Client: What chemical problem does this site on SixA, a phosphohistidine phosphatase from Paludisphaera, pose for a nanobody?

Consultant: Exposed leucines lie among acidic side chains and a few arginines, so a binder has to cover greasy surface while accommodating the charges around it. All structures and changes in binding here come from computation, not measurement.

Client: These are the sequences, each numbered sequentially, with no antibody numbering scheme.

Target: MWELYIVRHGIAVDRGTPGIPDDERPLTPRGEKRMREVAAGLAALELPVDRIASSPLPRARRTAEILAHGLRMAADVEIAAVLRAESTARDVAEWLGLQPEAPLMIVGHNPTLDELLSLLLLDDPRALRFEFKKGGVACLRRPSSDGERHVLEWLAPPKLLRRLGDD

Starting nanobody: QVQLVESGGGLVQAGGSLRLSCAASGYTSSIYRMGWFRQAPGKEREGVAAMRLDDGRTLYADSVKGRFTISRDKGKNTVYLQMDSLKPEDTATYYCAASSSSKAVVRFRQWGQGTQVTVSS

Co-folded model of the target and the binder:
């Protein structure tokens, strides 16, 4: 039985910003600050995860680096090409099937992550009416022994996580 | 009931190549997907490559992409793993696995006994 954490990358520079190709858009300074606050909230939950994989795109990679640091992960962020914005939820689900049966955090993009959540829970990428916010996190648990679907443990918007980290 | 038998493991120098084979027997009409997993000592088993038997679509772990190739004999339930440009980090027991599920969420329930691959520096 393994936890899967699904994270949508943080707030990035707007699409169409002069001099910045779409696939090179970085997090904004606010996006970085808010992502550090999300990481602090997640740290308060004492998550049993020490491995994180990210889309190669800068906004996702930087999100993953912030999370790995705030959660005190020993391992470096892994880059998984399948987590790119262009990938389908089916591609990501198939890739998940190759991963070690151990807790994993992934950082990616919408609409793929919305569709992935629906696919993992309901076997249909368009069954669930849900939209990840940037910096939002879902926690799922995968049964280890059969073909049962993932179980949704919790789903938190970034604001909830940022407040959880406030002390 | 499905049986999976791996072969082709061995000792090879870094930069070398090996080809693993996996023959499926028994109730093979139920097999939708076959794949290769590996486990190094002290590490958890991880997926290396997989193939859908209906359309031949493949998937690779990022660590082996461009170096390893999964393939099959047409009309047979035998898959191969061609491993090129081998590194010491590829040293592991390699397992063949099969799934009867056509769903995107893949669970492999049938496993071979494994074949050892050792890559010396």
């Amino acid at each position: 039985m393994w936890e899967l954490y699904i994270v949508r990358h943080g707030i990035a520079v707007d699409r169409g910003t002069p001099g910045i190709p779409d696939d090179e858009r970085p997090l904004t300074p606010r996006g970085e600050k808010r992502m550090r606050e999300v990481a602090a909230g997640l740290a308060a939950l004492e998550l049993p995860v020490d491995r994180i994989a990210s889309s190669p795109l800068p906004r996702a990679r930087r999100t993953a680096e912030i999370l790995a640091h705030g959660l005190r992960m020993a391992a470096d962020v892994e880059i998984a090409a399948v987590l790119r914005a262009e990938s389908t939820a089916r591609d990501v689900a198939e890739w998940l099937g190759l991963q070690p049966e151990a807790p994993l955090m992934i950082v990616g993009h919408n609409p793929t992550l919305d569709e992935l959540l629906s696919l993992l829970l309901l076997d249909d990428p368009r069954a669930l009416r849900f939209e990840f916010k940037k910096g939002g996190v879902a926690c799922l648990r995968r049964p280890s022994s059969d073909g049962e679907r993932h179980v949704l443990e919790w789903l938190a918007p970034p604001k909830l996580l940022r407040r959880l980290g406030d002390d | 009931q499905v049986q999976l038998v791996e072969s082709g493991g061995g000792l090879v120098q870094a930069g070398g190549s090996l080809r693993l084979s996996c023959a499926a027997s028994g109730y093979t009409s139920s097999i939708y997907r076959m794949g290769w997993f590996r486990q190094a000592p002290g590490k958890e088993r991880e997926g290396v490559a997989a193939m859908r038997l209906d359309d031949g679509r493949t998937l690779y772990a990022d660590s082996v992409k461009g170096r390893f190739t999964i393939s099959r004999d047409k009309g047979k339930n035998t898959v191969y793993l061609q491993m090129d440009s081998l590194k010491p980090e590829d040293t592991a027991t390699y397992y063949c696995a099969a799934s009867s599920s056509s769903k995107a969420v893949v669970r492999f329930r049938q496993w071979g006994q494994g074949t050892q691959v050792t890559v010396s520096s």

Each variant is compared with the parent, the best design so far. The first is Lys103→Gly in binder CDR3, where lysine lies against target Asp123 in a salt bridge. Is it expected to increase affinity?

Consultant: Yes, an increase is expected, and this becomes the parent. Glycine only grazes Asp123, but binder Ala104 gains a backbone hydrogen bond to it, and binder Val105 moves from target Leu120 to Pro143. Perhaps the freer backbone lets the loop settle better.

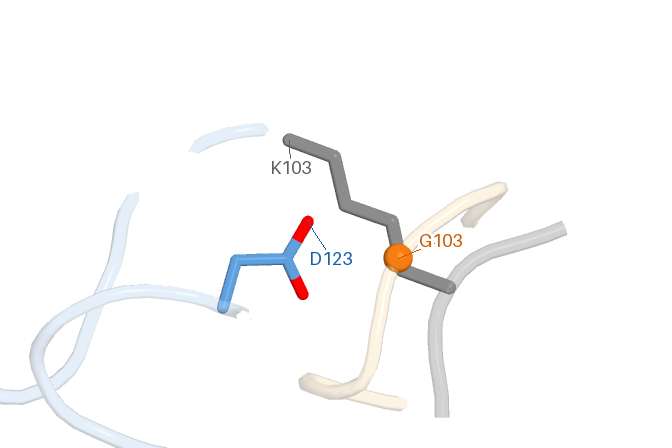
Lys103→Gly beside target Asp123, with the old side chain gray, the new one orange and target residues blue. Each close-up shows one of several predicted models, with close polar atoms joined by dashes; the description keeps to bonds found in a majority of the models.

Client: Binder Arg57, in CDR2, forms a salt bridge with target Asp91. Does Arg57→Gly give the target a stronger partner?

Consultant: No, an equivalent one is predicted, so the parent stays. Glycine makes no lasting contact. The bridge seems to contribute little, as is common for ion pairs competing with water.

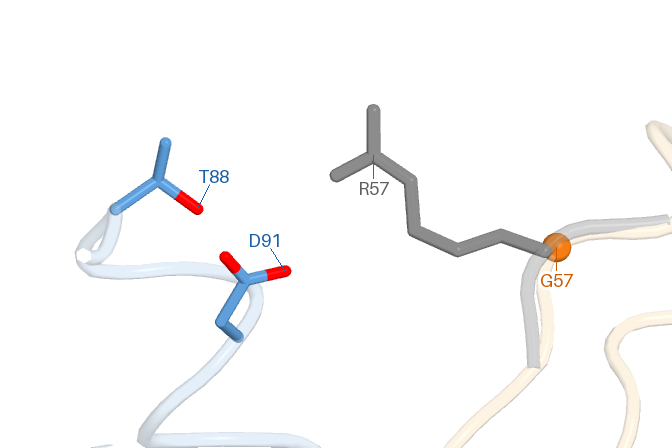
Arg57→Gly with target Thr88 and Asp91.

Client: Binder Ser100, in CDR3, hydrogen-bonds to target Asp146. Does Ser100→Arg do anything to binding?

Consultant: Not really; it is predicted to be neutral and is not kept. Arginine merely brushes Asp146. Placing a positive charge near an acid does not guarantee a salt bridge.

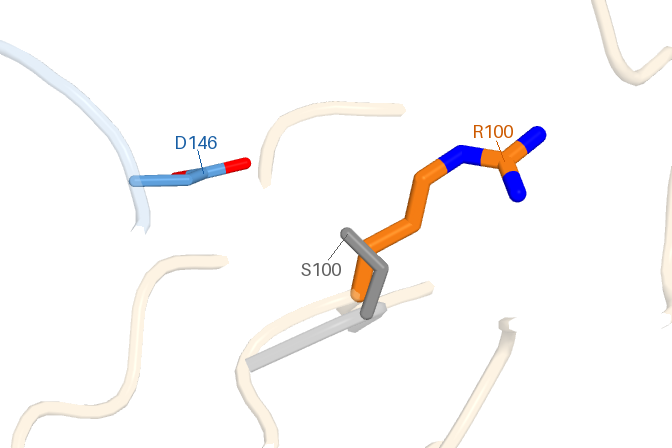
Ser100→Arg beside target Asp146.

Client: Binder Arg52, in CDR2, rests against target Glu94 in a salt bridge, close to the like charge of target Arg90. Is Arg52→Tyr expected to increase affinity?

Consultant: No, a decrease is expected. Tyrosine still touches Glu94 and hydrogen-bonds to it, but the nanobody shifts, and binder Arg33 also loses its bridge to Glu94. A neutral hydrogen bond probably cannot make up for that disruption.

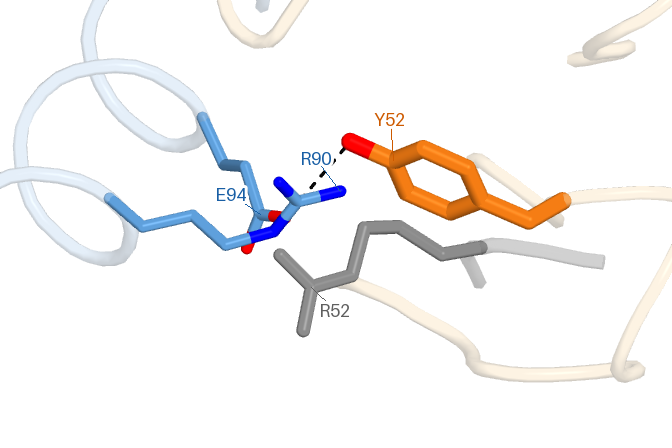
Arg52→Tyr with target Arg90 and Glu94.

Client: In binder CDR3, Arg107 pairs with target Glu101, hydrogen-bonds to the Pro143 backbone and touches Ser144, while Phe108 covers target Gly97 and Leu98. Does Arg107→Lys/Phe108→Val make a stronger partner?

Consultant: No, a far weaker one is predicted. The binder repositions, with lysine turning to target Glu148 and valine just skimming Asp146. Binder Phe37 also leaves target Leu98. Losing that hydrophobic cover may be costly, but this variant alone cannot separate the edits.

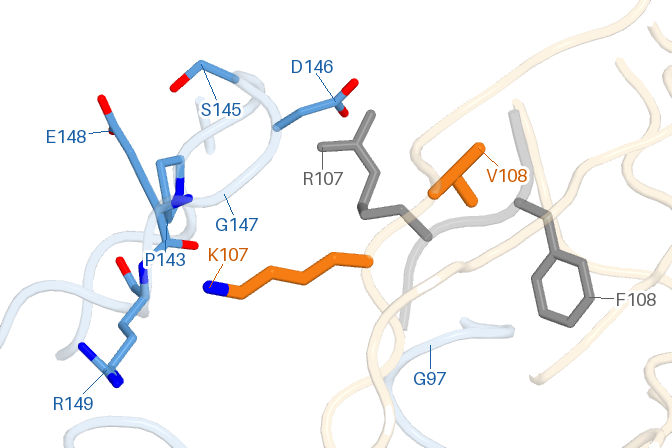
Arg107→Lys/Phe108→Val with target Gly97, Pro143, Asp146 and Glu148.

Client: Binder Val105, in CDR3, nestles against target Pro143 and His150. Does Val105→Phe affect binding?

Consultant: Yes, it is predicted to weaken it. The ring reaches target Leu96 and Leu120 and keeps His150, but binder Val106 leaves target Gly97, and binder Asp62 loses its hydrogen bond to the target's Ala81 backbone. The extra bulk probably fits at its neighbors' expense.

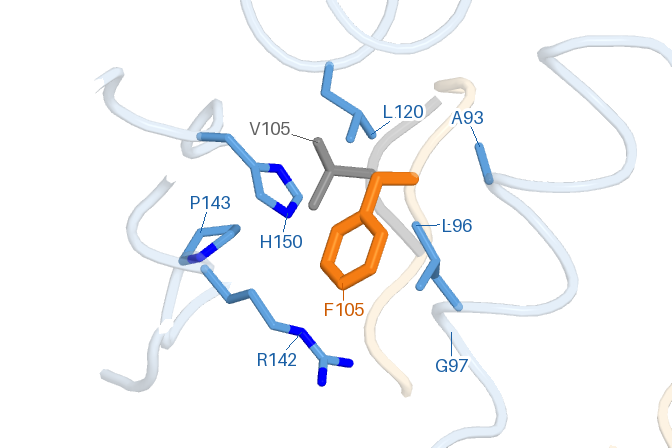
Val105→Phe among target Leu96, Leu120, Pro143 and His150.

Client: Is Arg107→Lys alone expected to increase affinity, given that arginine's contacts with target Glu101, Pro143 and Ser144?

Consultant: No, no change is expected, and the parent stays. Lysine preserves the Glu101 salt bridge and the hydrogen bond to Pro143, so either cation seems to serve. That points to Phe108→Val, alone or in combination, as the trouble in the earlier pair.

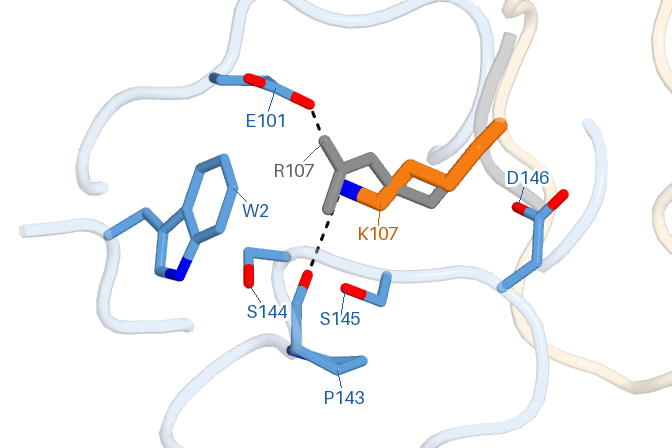
Arg107→Lys with target Glu101, Pro143 and Ser144.

Client: Binder Gly103 grazes target Asp123, and binder Phe108 covers target Gly97 and Leu98. Does Gly103→Asn/Phe108→Leu make a stronger partner?

Consultant: No, a much weaker one is predicted. Asparagine hydrogen-bonds to Asp123, but leucine finds no stable contact and the binder sits differently. Both variants that remove Phe108 fare badly, suggesting that its flat ring suits the surface exposed at Gly97, though neither isolates it.

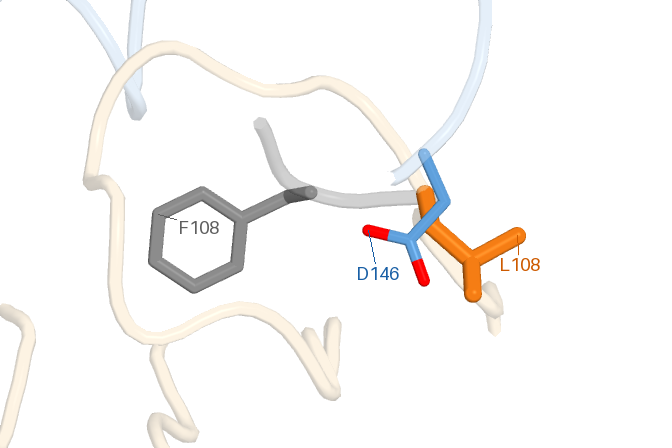
Phe108→Leu near target Asp146, with the old binder laid onto the new pose.

Client: Back to binder Arg57 and its bridge to target Asp91: does Arg57→Ser do anything?

Consultant: Not really; the prediction is neutral, so arginine stays. Like glycine, serine holds no contact with the target, again suggesting a dispensable bridge.

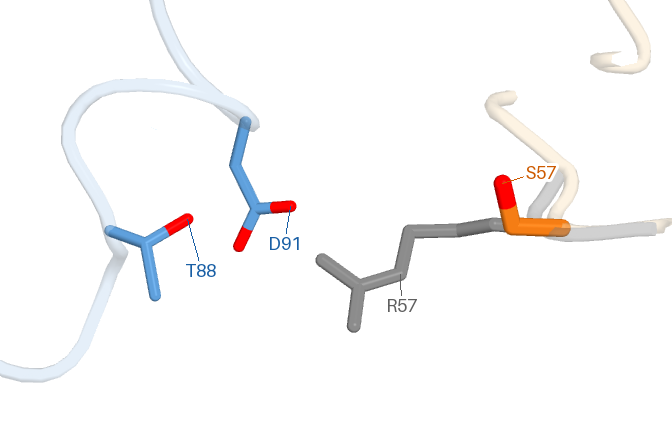
Arg57→Ser with target Thr88 and Asp91.

Client: Binder Val106, in CDR3, lies against target Glu94 and Gly97. Is Val106→Pro expected to increase affinity?

Consultant: Yes, an increase is expected, and the new parent carries Gly103 and Pro106. Proline keeps those contacts, while binder Val105 gains target Ala93 and Leu96, although binder Ala104 loses its hydrogen bond to target Asp123. Proline restricts the backbone and may hold the loop in a shape that fits the helix.

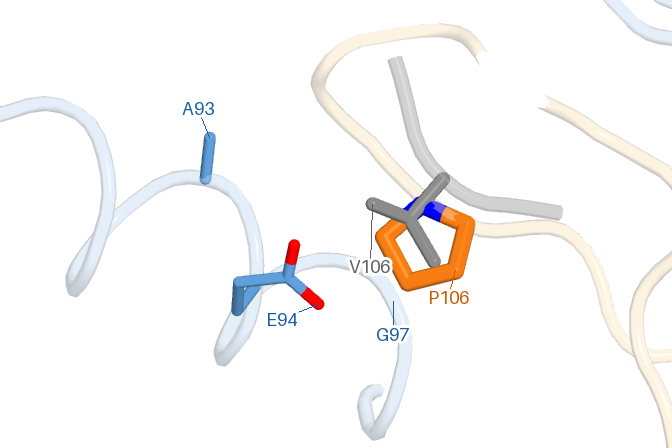
Val106→Pro with target Ala93, Glu94 and Gly97.

Client: Binder Ala104, in CDR3, touches target Leu119. Does Ala104→Leu make a stronger partner?

Consultant: No, a far weaker one is predicted. Leucine touches target Arg90 as well as Leu119, and its backbone hydrogen-bonds to Asp123. However, the binder is displaced, and its Val105 loses target Ala93 and Leu96. There appears to be room for only a small side chain.

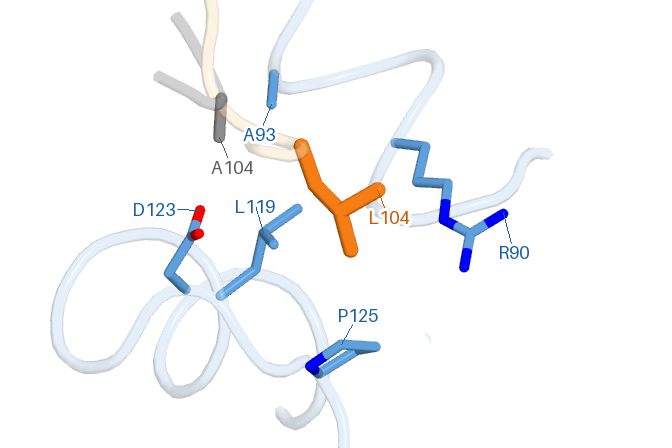
Ala104→Leu among target Arg90, Leu119 and Asp123.

Client: Binder Arg33, in CDR1, forms a salt bridge with target Glu94. Does Arg33→Pro change binding?

Consultant: Yes, it is predicted to weaken it. Proline makes no sustained contact, and binder Arg107 slips off target Asp146. The cause could be lost contact with Glu94, or proline's constraint on the backbone here.

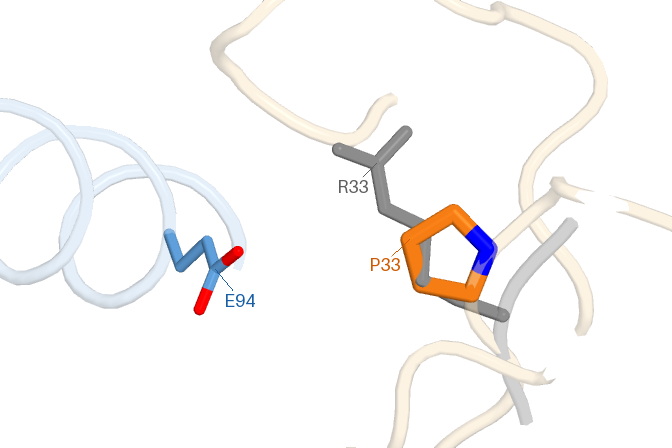
Arg33→Pro beside target Glu94.

Client: Binder Arg107 now lies along target Pro143, Ser144 and Asp146, hydrogen-bonding to that loop's backbone near target Arg142. Is Arg107→Glu expected to increase affinity?

Consultant: No, a large decrease is expected. Glutamate hydrogen-bonds to the Asp146 backbone, but sits near that residue's negative charge and loses Pro143 and Ser144. Since lysine is tolerated, charge reversal beside an acidic loop is the likely cause.

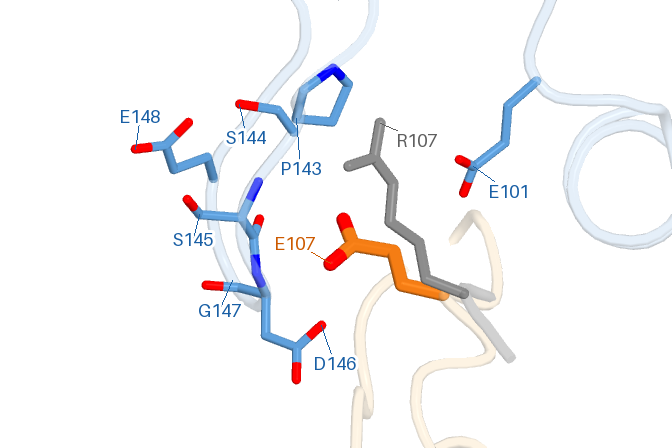
Arg107→Glu with target Pro143, Ser144, Asp146 and Glu148.

Client: Does Arg57→Lys, at the binder position paired with target Asp91, make a stronger partner?

Consultant: No, an equivalent one is predicted, and the parent stays. Lysine retains the bridge. Keeping or removing that charge seems to matter little in the variants tried.

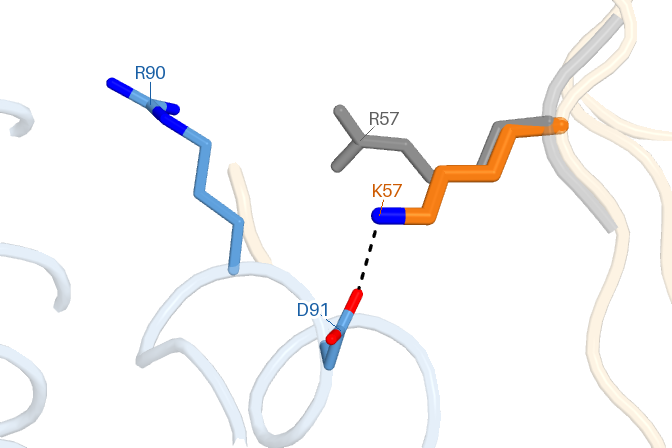
Arg57→Lys with target Arg90 and Asp91.

Client: Binder Arg109, in CDR3, forms salt bridges with target Glu101 and Asp146. Does Arg109→Leu affect binding?

Consultant: Yes, weaker binding is predicted. Leucine scarcely reaches Asp146, and binder Arg107 loses contact with it too. Binder Ser101 picks up a hydrogen bond there, but that apparently cannot replace a cation between the acids.

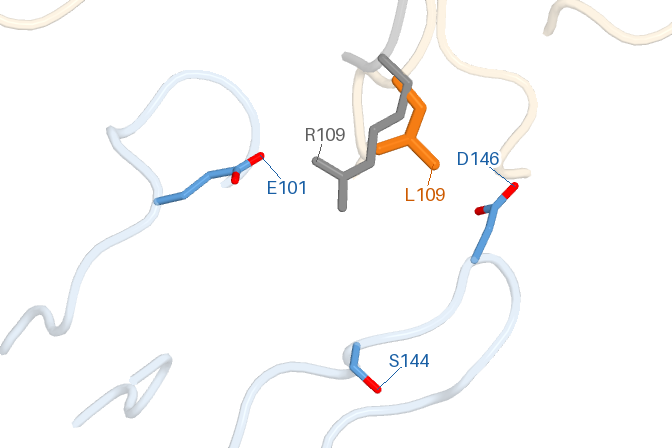
Arg109→Leu with target Glu101, Ser144 and Asp146.

Client: Binder Arg33 pairs with target Glu94, while binder Gly103 now has no regular contact. Is Arg33→Lys/Gly103→Arg expected to increase affinity?

Consultant: No, a decrease is expected. Lysine keeps the Glu94 bridge. Arg103 pairs with target Asp123 and hydrogen-bonds to the Gly147 backbone, but presses against positively charged Arg149. Binder Arg109 also loses target Glu101. Those changes may offset the new bonds, though neither edit can be blamed alone.

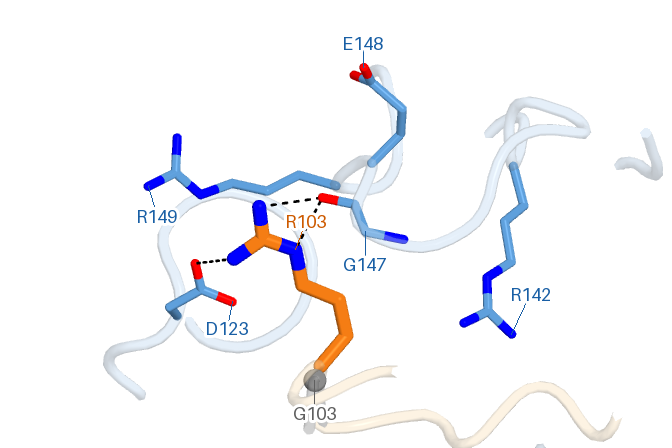
Gly103→Arg with target Asp123, Gly147 and Arg149.

Client: From the same parent, with Arg33 bridging to target Glu94 and Gly103 free, does Arg33→Phe/Gly103→Arg make a stronger partner?

Consultant: Yes, a stronger one is predicted, and both edits are kept. Phenylalanine lies against Glu94, and binder Arg57 takes over a bridge to that acid as binder Arg52 lets go. Arg103 again bonds to target Asp123 and Gly147, near Arg149 but no longer pressed against it.

Only position 33 differs from the previous variant, so phenylalanine is favored over lysine in this setting, perhaps because it covers the nonpolar stem of Glu94 while easing the crowding of positive charges. What Arg103 itself adds remains unresolved.

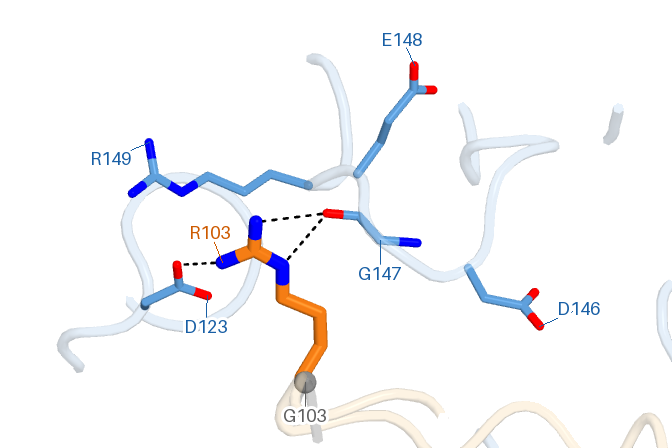
Gly103→Arg with target Asp123, Asp146, Gly147 and Arg149.

Client: Which design is best overall?

Consultant: That last one, which is Arg33→Phe/Lys103→Arg/Val106→Pro relative to the start. It is predicted to bind far better than the starting nanobody, with a confidently modelled interface.

Final nanobody: QVQLVESGGGLVQAGGSLRLSCAASGYTSSIYFMGWFRQAPGKEREGVAAMRLDDGRTLYADSVKGRFTISRDKGKNTVYLQMDSLKPEDTATYYCAASSSSRAVPRFRQWGQGTQVTVSS

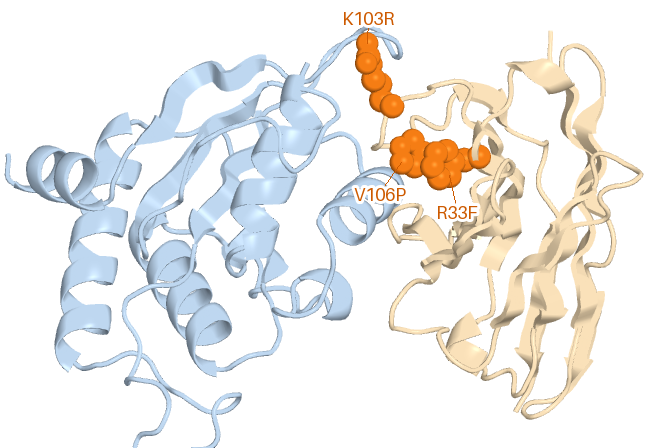
The final complex, with the target pale blue, the binder pale orange and side chains that differ from the start as orange spheres.

Client: So what does this target want from a binder?

Consultant: The predictions favor a closely fitted CDR3 over the target's helices: small Ala104 against Leu119, compact Val105 against Ala93, Leu96 and His150, and rigid Pro106 against Glu94 and Gly97. They probably also favor aromatic Phe108 over Gly97. Binder Phe37 and Leu59 cover target Leu98 alongside.

Toward target Glu101 and Asp146, they favor positive charge, with arginine or lysine at binder position 107 and arginine at 109. Near target Glu94, they favor Phe33, tested together with Arg103 facing target Asp123, and arginine over tyrosine at 52. Position 57 is tolerant in the earlier parents, though untested once it bridges to Glu94.

They disfavor extra bulk at 104 or 105, an acid at 107, leucine at 109, proline at 33 and, probably, smaller side chains at 108. A new contact counts for little in these predictions if it unseats the rest of the loop.